The target is ribosomal protein S18 acetylase RimI from Bacteroidota.

Target sequence: MEQLKRTTSTDSNFKSMVTLLDADLAERDGDDNAFYAQFNGIVHLKYCVVYYIDNLPVGCGAFKPFNETTIEVKRMFILPSHRGKSIASKVLNELELWAKELNYYSSVLETGLRQPEAIALYKKNGYTIIPNYPPYEKMENSVCFNKLL

Starting minibinder sequence: MPPRRPLTPEQEKLYELLLEIASELAKQGELSNENIQEIWEIVKRRMPDVSFVDFLDVAARVFRVIKQ

Every structure and outcome here is predicted by computer, not measured.

Is mutating the binder's Asp57 to Leu harmful or helpful to the complex?

Prediction: Harmful. Neither the starting design nor this helix 3 variant can be placed reliably on the target, so contacts cannot explain why. The starting design remains the template, the best design so far and the basis for the next variant.

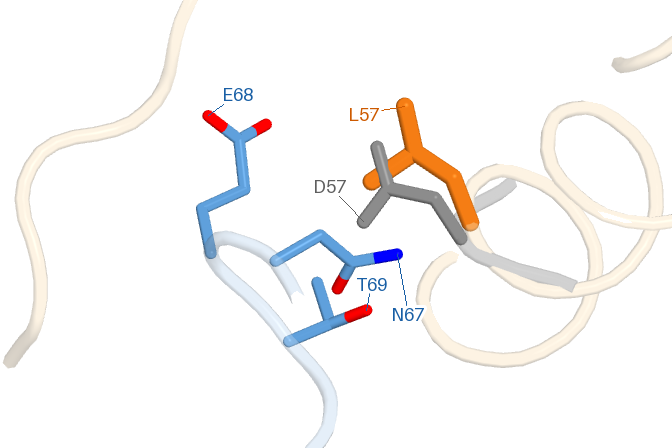
Asp57 to Leu, with the old side chain gray, the new one orange and target residues Asn67, Glu68 and Thr69 blue. These views use one predicted model apiece and draw its polar contacts as dashes; the text follows the consensus of the predictions, so the two can differ.

Does combining Trp40 to Val, Asp57 to Thr and Arg61 to Leu leave binding unchanged?

Prediction: No, modelled binding goes down. With these changes in helices 2 and 3, the binder still has no clear position to interpret.

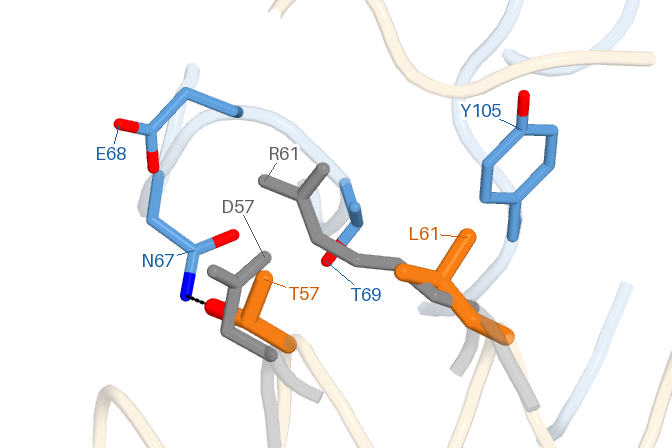
Asp57 to Thr and Arg61 to Leu, near target Asn67, Thr69 and Tyr105.

Compared with the template, does Asn33 to Gln improve binding?

Prediction: Yes, computed binding improves. The binder now settles into a definite position. Gln33, in helix 2, hydrogen-bonds to the target backbone at Gly126, Asn146 and Leu148 and rests against Thr128 and Leu148. Its extra methylene probably brings the amide within reach of that backbone. This variant becomes the template.

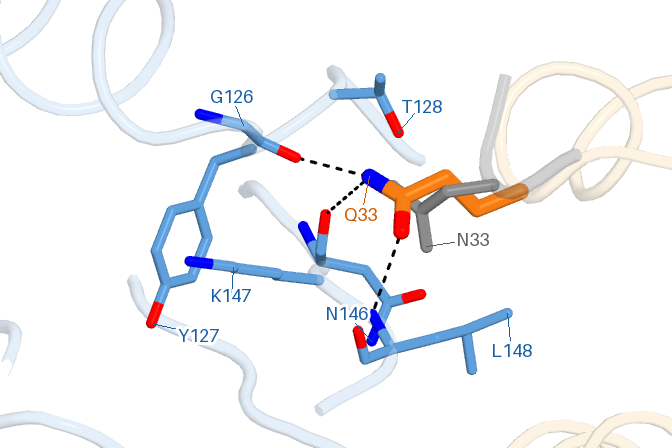
Asn33 to Gln, with target Gly126, Thr128, Asn146 and Leu148.

Does Pro2 to Arg help or harm binding?

Prediction: It helps. Pro2, in the binder's N-terminal loop, has no lasting target contact. Arg2 hydrogen-bonds to the target's Glu68 backbone and to Tyr104, and also lies against that tyrosine. The long side chain seems to add an anchor, and the mutation is kept.

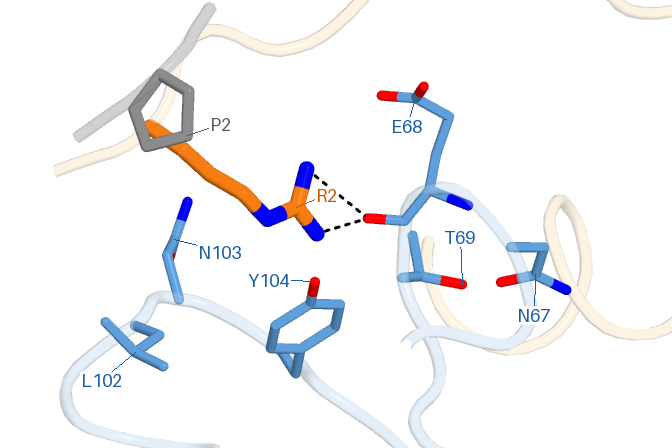
Pro2 to Arg, with target Glu68, Asn103 and Tyr104.

Is Phe55 to Tyr harmful or helpful to the complex?

Prediction: Harmful. Neither ring at this helix 3 position steadily touches the target, so interface contacts do not explain the cost of the added hydroxyl.

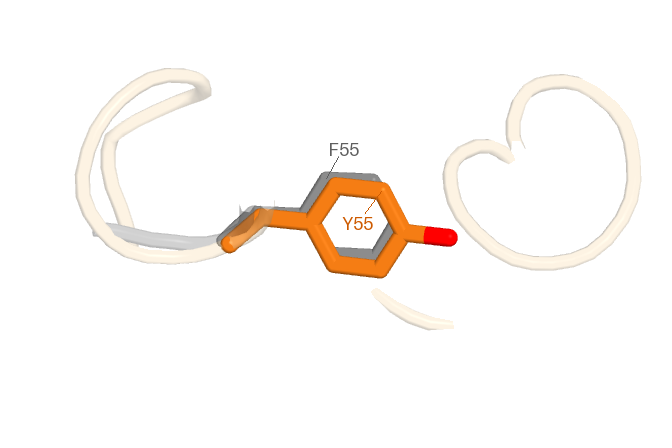
Phe55 to Tyr, with no target residue near enough to draw.

Is binding unchanged by Glu34 to Asp together with Asp57 to Thr?

Prediction: No, expected binding falls sharply, and the binder's position becomes uncertain. In the template, Glu34 touches target Thr128, while Asp57 sits against target Asn67 and hydrogen-bonds to both the backbone and side chain of Thr69. Shortening one acid or removing the other could be responsible.

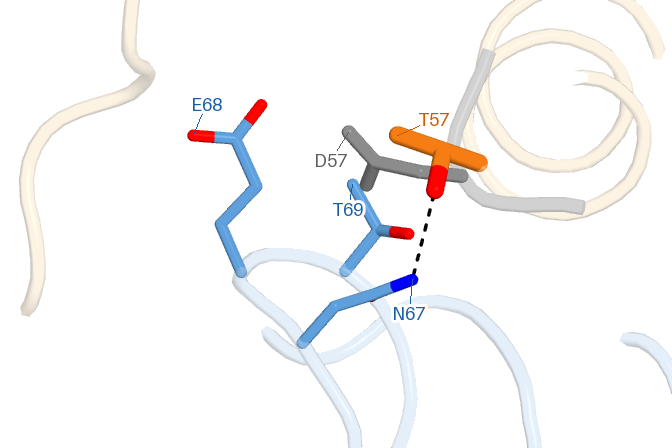
Asp57 to Thr, beside target Asn67, Glu68 and Thr69.

Does a variant with Arg2 to Leu, Val53 to Trp and Phe63 to Leu bind better than the template?

Prediction: No, it is expected to bind far worse, and no reliable complex emerges. Leucine cannot supply Arg2's side-chain hydrogen bonds, tryptophan may crowd Val53's place against target Phe66 and Pro134, and Phe63's ring is no longer there to meet target Leu148. These effects cannot be separated.

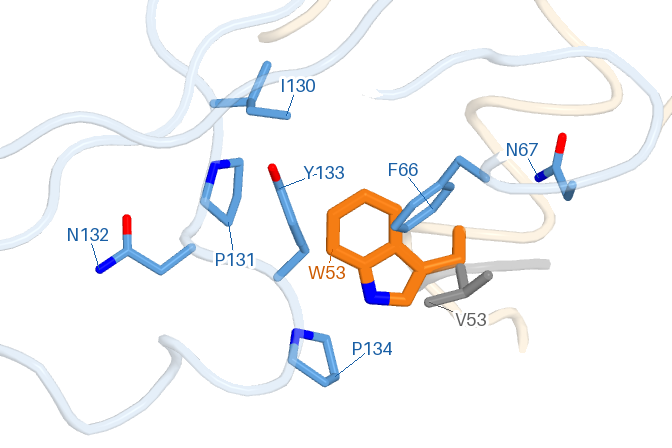
Val53 to Trp, among target Phe66, Asn67, Tyr133 and Pro134.

Put plainly, does Ile36 to Tyr help or harm binding?

Prediction: It harms. Ile36, in helix 2, touches target Ile130 and Asn146, whereas tyrosine keeps only Ile130. The binder's Gln33 also loses its hydrogen bond to the target's Gly126 backbone, suggesting that the larger ring disturbs this nearby anchor.

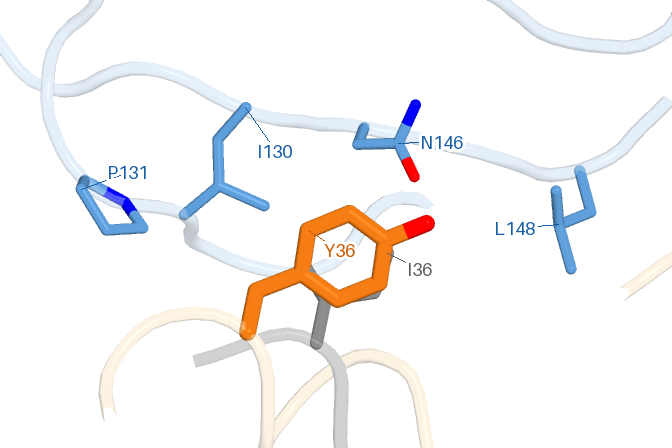
Ile36 to Tyr, with target Ile130, Pro131, Asn146 and Leu148.

Are Arg2 to Asn, Phe63 to Val and Arg64 to Ala together harmful or helpful?

Prediction: Very harmful, leaving the binder without a clear placement. Each mutation shrinks a side chain that meets the target: Arg2 at Glu68 and Tyr104, Phe63 at Leu148, and Arg64 at Tyr105. Lost reach is a plausible cause, though no single mutation can be blamed.

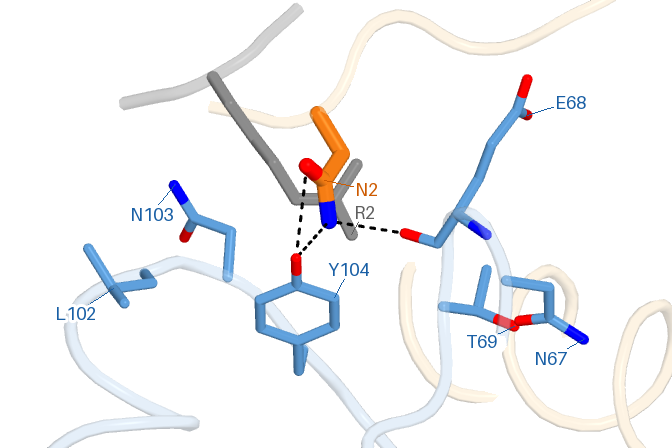
Arg2 to Asn, near target Glu68, Asn103 and Tyr104.

Does Gln33 to Tyr leave binding unchanged?

Prediction: No, computed binding goes down. Tyrosine hydrogen-bonds to target Asn146 and touches Leu148, but gives up glutamine's bonds to the target backbone. Binder Glu34 also leaves target Thr128. Binder Gln37 gains a bond to the target's Ile129 backbone and contact with Ile130, apparently too little to compensate.

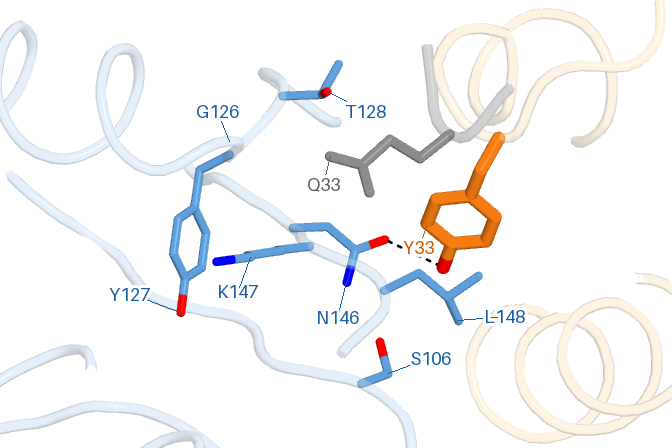
Gln33 to Tyr, with target Gly126, Thr128, Asn146 and Leu148.

Does Arg61 to Met improve on the template's binding?

Prediction: No, modelled binding declines steeply and the docking becomes unreliable. Arg61, in helix 3, lies against target Thr69. Methionine is also long and flexible, so arginine's charged tip may matter, although that contact alone does not explain so large a loss.

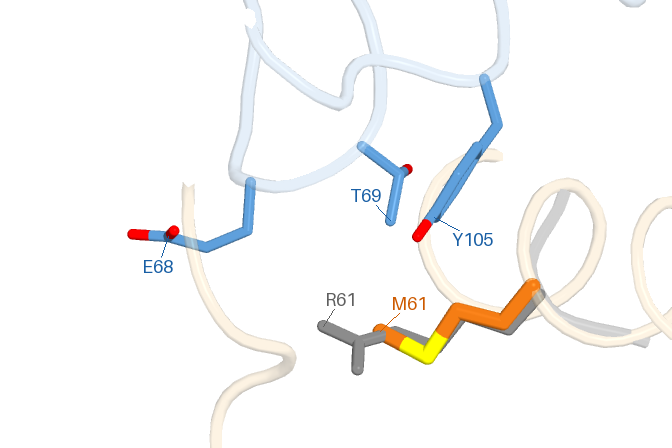
Arg61 to Met, beside target Glu68, Thr69 and Tyr105.

Does pairing Met1 to Gln with Arg5 to Lys help or harm binding?

Prediction: It helps, and both mutations enter the template. Position 1 has no stable target contact before or after. Lys5 still touches target Glu68 and hydrogen-bonds to it through its own backbone, but lacks arginine's salt bridge. These contacts do not account for the gain.

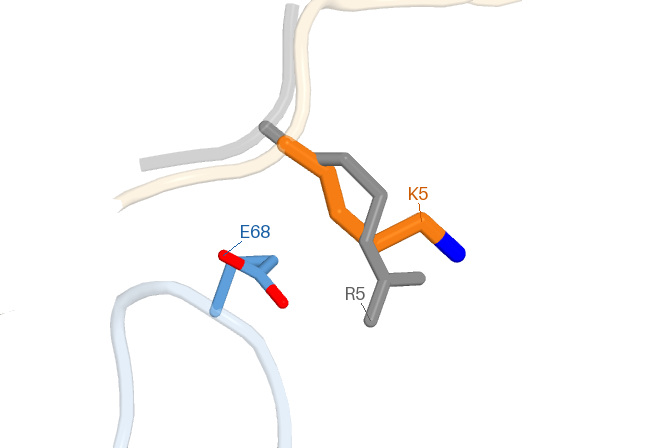
Arg5 to Lys, next to target Glu68.

Is Glu34 to Lys harmful or helpful to the complex?

Prediction: Very harmful, with no dependable arrangement of the two proteins. Glu34, in helix 2, rests against target Thr128. Charge reversal may be the problem, but contact with a neutral threonine does not show why.

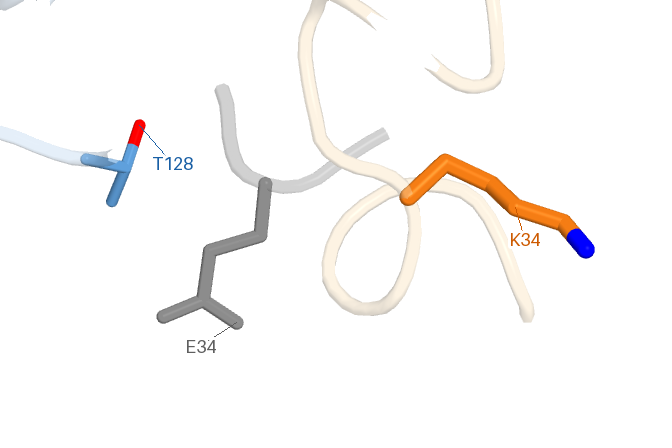
Glu34 to Lys near target Thr128, with the variant laid onto the template's pose.

Do Ile36 to His, Val53 to Trp and Asp57 to Asn together leave binding unchanged?

Prediction: No, expected binding drops greatly, and the binder has no settled position. The variant puts a polar ring where Ile36 meets target Ile130, adds bulk by target Phe66 and removes the charge facing target Thr69. Any of these could contribute.

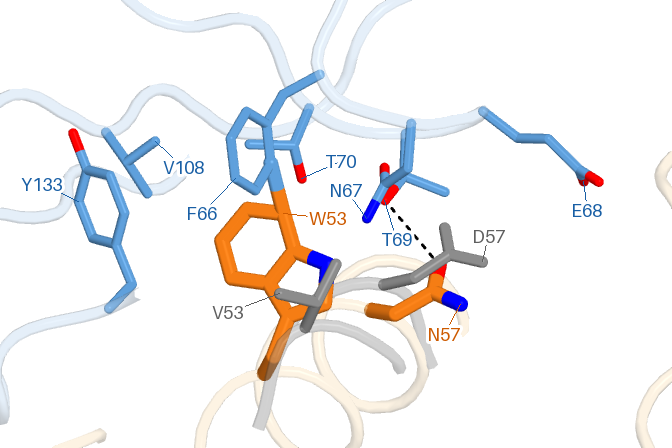
Val53 to Trp and Asp57 to Asn, with target Phe66, Asn67 and Thr69.

Compared with the template, does Arg4 to Pro improve binding?

Prediction: No, computed binding is on a par. Arg4's hydrogen bonds to the target backbone at Glu68 and Asn103 disappear, as does binder Asp57's bond to the backbone of target Thr69. Proline keeps contact with target Glu68 and adds Thr69 and Tyr105, perhaps an even trade. The template keeps Arg4.

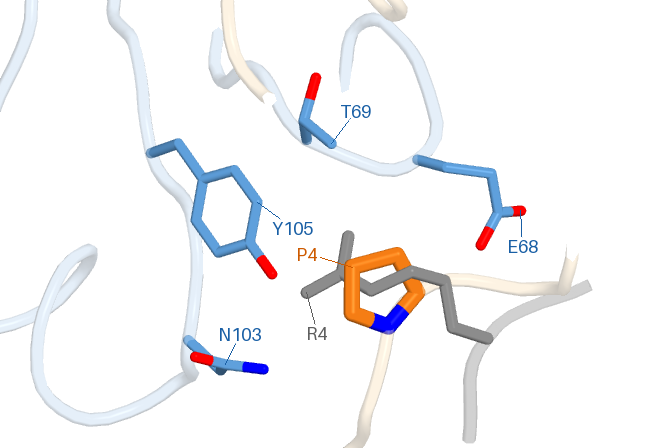
Arg4 to Pro, with target Glu68, Thr69, Asn103 and Tyr105.

Does Lys5 to Tyr plus Val53 to Leu help or harm binding?

Prediction: It harms severely, and the complex is no longer well defined. Every variant that enlarges Val53 has fared badly, which suggests limited room by target Phe66. Each carries other mutations, however, and here tyrosine might upset the loop's hold on target Glu68.

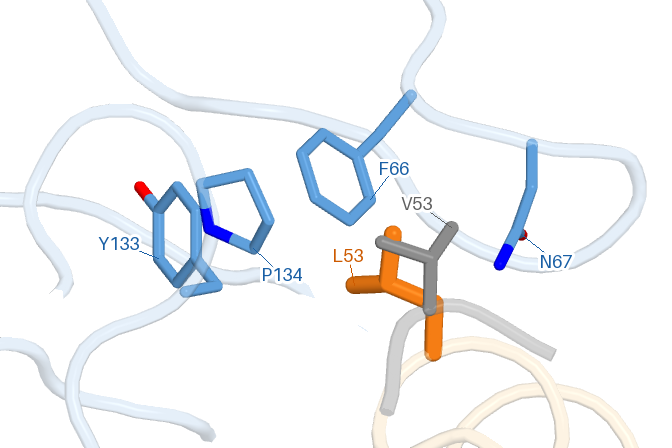
Val53 to Leu, among target Phe66, Asn67, Tyr133 and Pro134.

Is the combination of Arg4 to Pro, Lys27 to Arg and Gln37 to Pro harmful or helpful?

Prediction: Helpful, and all three are carried forward. Pro4 again nestles against target Glu68, Thr69 and Tyr105. Position 27, in helix 1, has no steady target contact either way, and Pro37 touches target Pro131 as glutamine does. Binder Arg2 gains a hydrogen bond from its backbone to target Asn103, while binder Ile36 loses target Asn146. Since Pro4 alone is neutral, the gain probably needs at least one of the other mutations.

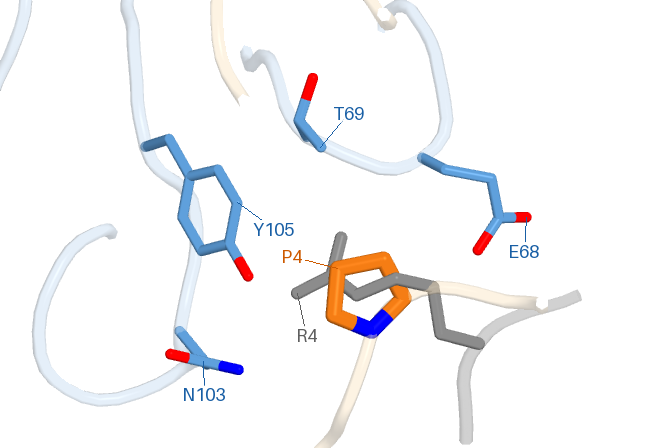
Arg4 to Pro, beside target Glu68, Thr69, Asn103 and Tyr105.

Does Pro3 to Lys leave binding unchanged?

Prediction: No, modelled binding goes up. Proline only grazes target Asn103, and lysine only brushes Asn103 and Glu68. The neighbouring binder Arg2, however, gains contact with target Leu102 and a hydrogen bond to the Asn103 backbone, and its bond to Tyr104, seen in earlier designs, returns. Removing proline may free the loop to seat Arg2 better. Lys3 joins the template.

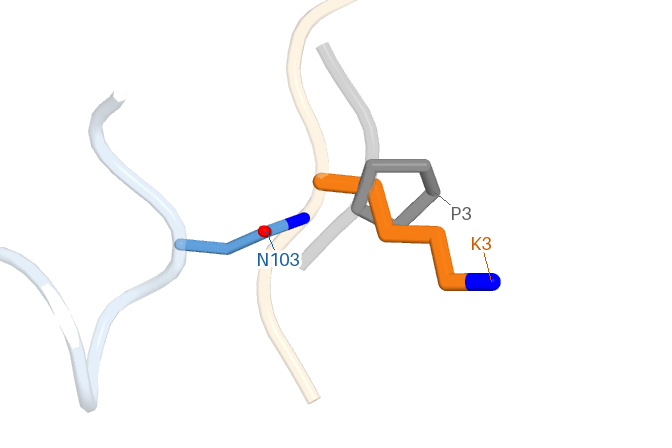
Pro3 to Lys, near target Asn103.

Does the Phe52 to Val variant bind better than the template?

Prediction: No, expected binding is about the same. Phe52, in helix 3, meets target Ile130, Pro131 and Tyr133, whereas valine reaches only Tyr133. Binder Pro37 also loses target Pro131. In possible compensation, binder Trp40 picks up Pro131 and binder Leu56 picks up Ile130. Phe52 stays.

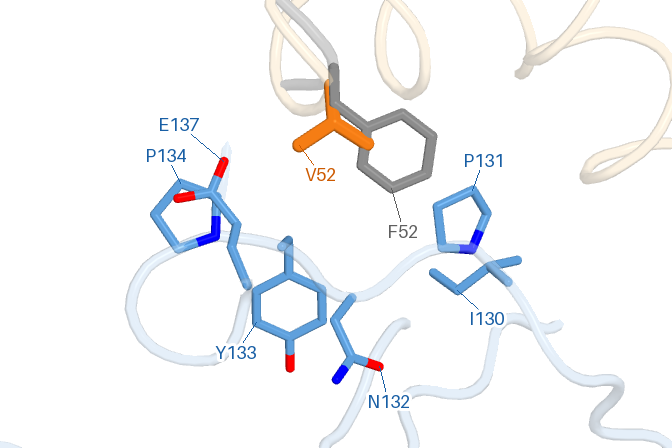
Phe52 to Val, with target Ile130, Pro131 and Tyr133.

The best design overall carries Met1 to Gln, Pro2 to Arg, Pro3 to Lys, Arg4 to Pro, Arg5 to Lys, Lys27 to Arg, Asn33 to Gln and Gln37 to Pro. It is predicted to bind far better than the starting design, with a confidently modelled interface.

Final sequence: QRKPKPLTPEQEKLYELLLEIASELARQGELSQENIPEIWEIVKRRMPDVSFVDFLDVAARVFRVIKQ

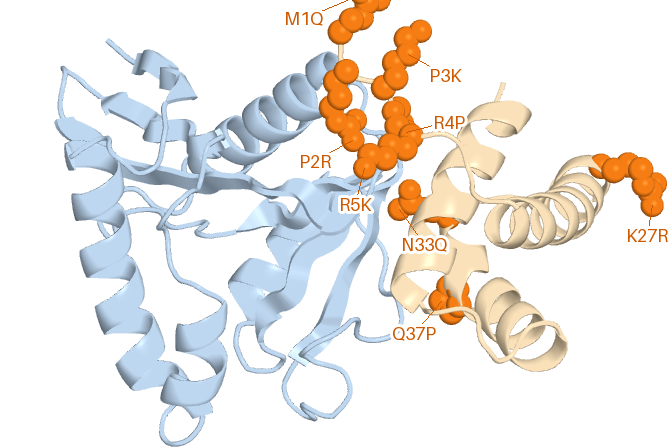
The whole final complex, with the target pale blue, the binder pale orange and side chains that differ from the start as orange spheres.

Against this target, the predictions favor polar side chains long enough to reach its backbone. The clearest cases are glutamine at binder position 33, bonding to target Gly126, Asn146 and Leu148, and arginine at position 2, bonding to target Glu68, Leu102 and Asn103. The loop does better with lysine than proline at position 3, and accepts arginine or proline at 4.

Around these anchors, the predictions favor keeping the binder's Glu34 by target Thr128, its Arg61 by target Thr69 and Tyr105, and its aliphatic Ile36 on target Ile130. Binder position 52 accepts either of the nonpolar residues phenylalanine and valine. In helix 3, small Val53, hydrogen-bonding Asp57, aromatic Phe63 and long Arg64 also look worth keeping, though that evidence comes mostly from combined mutations. The single substitutions to avoid, according to the predictions, are tyrosine at 33, 36 or 55, lysine at 34, leucine at 57 and methionine at 61.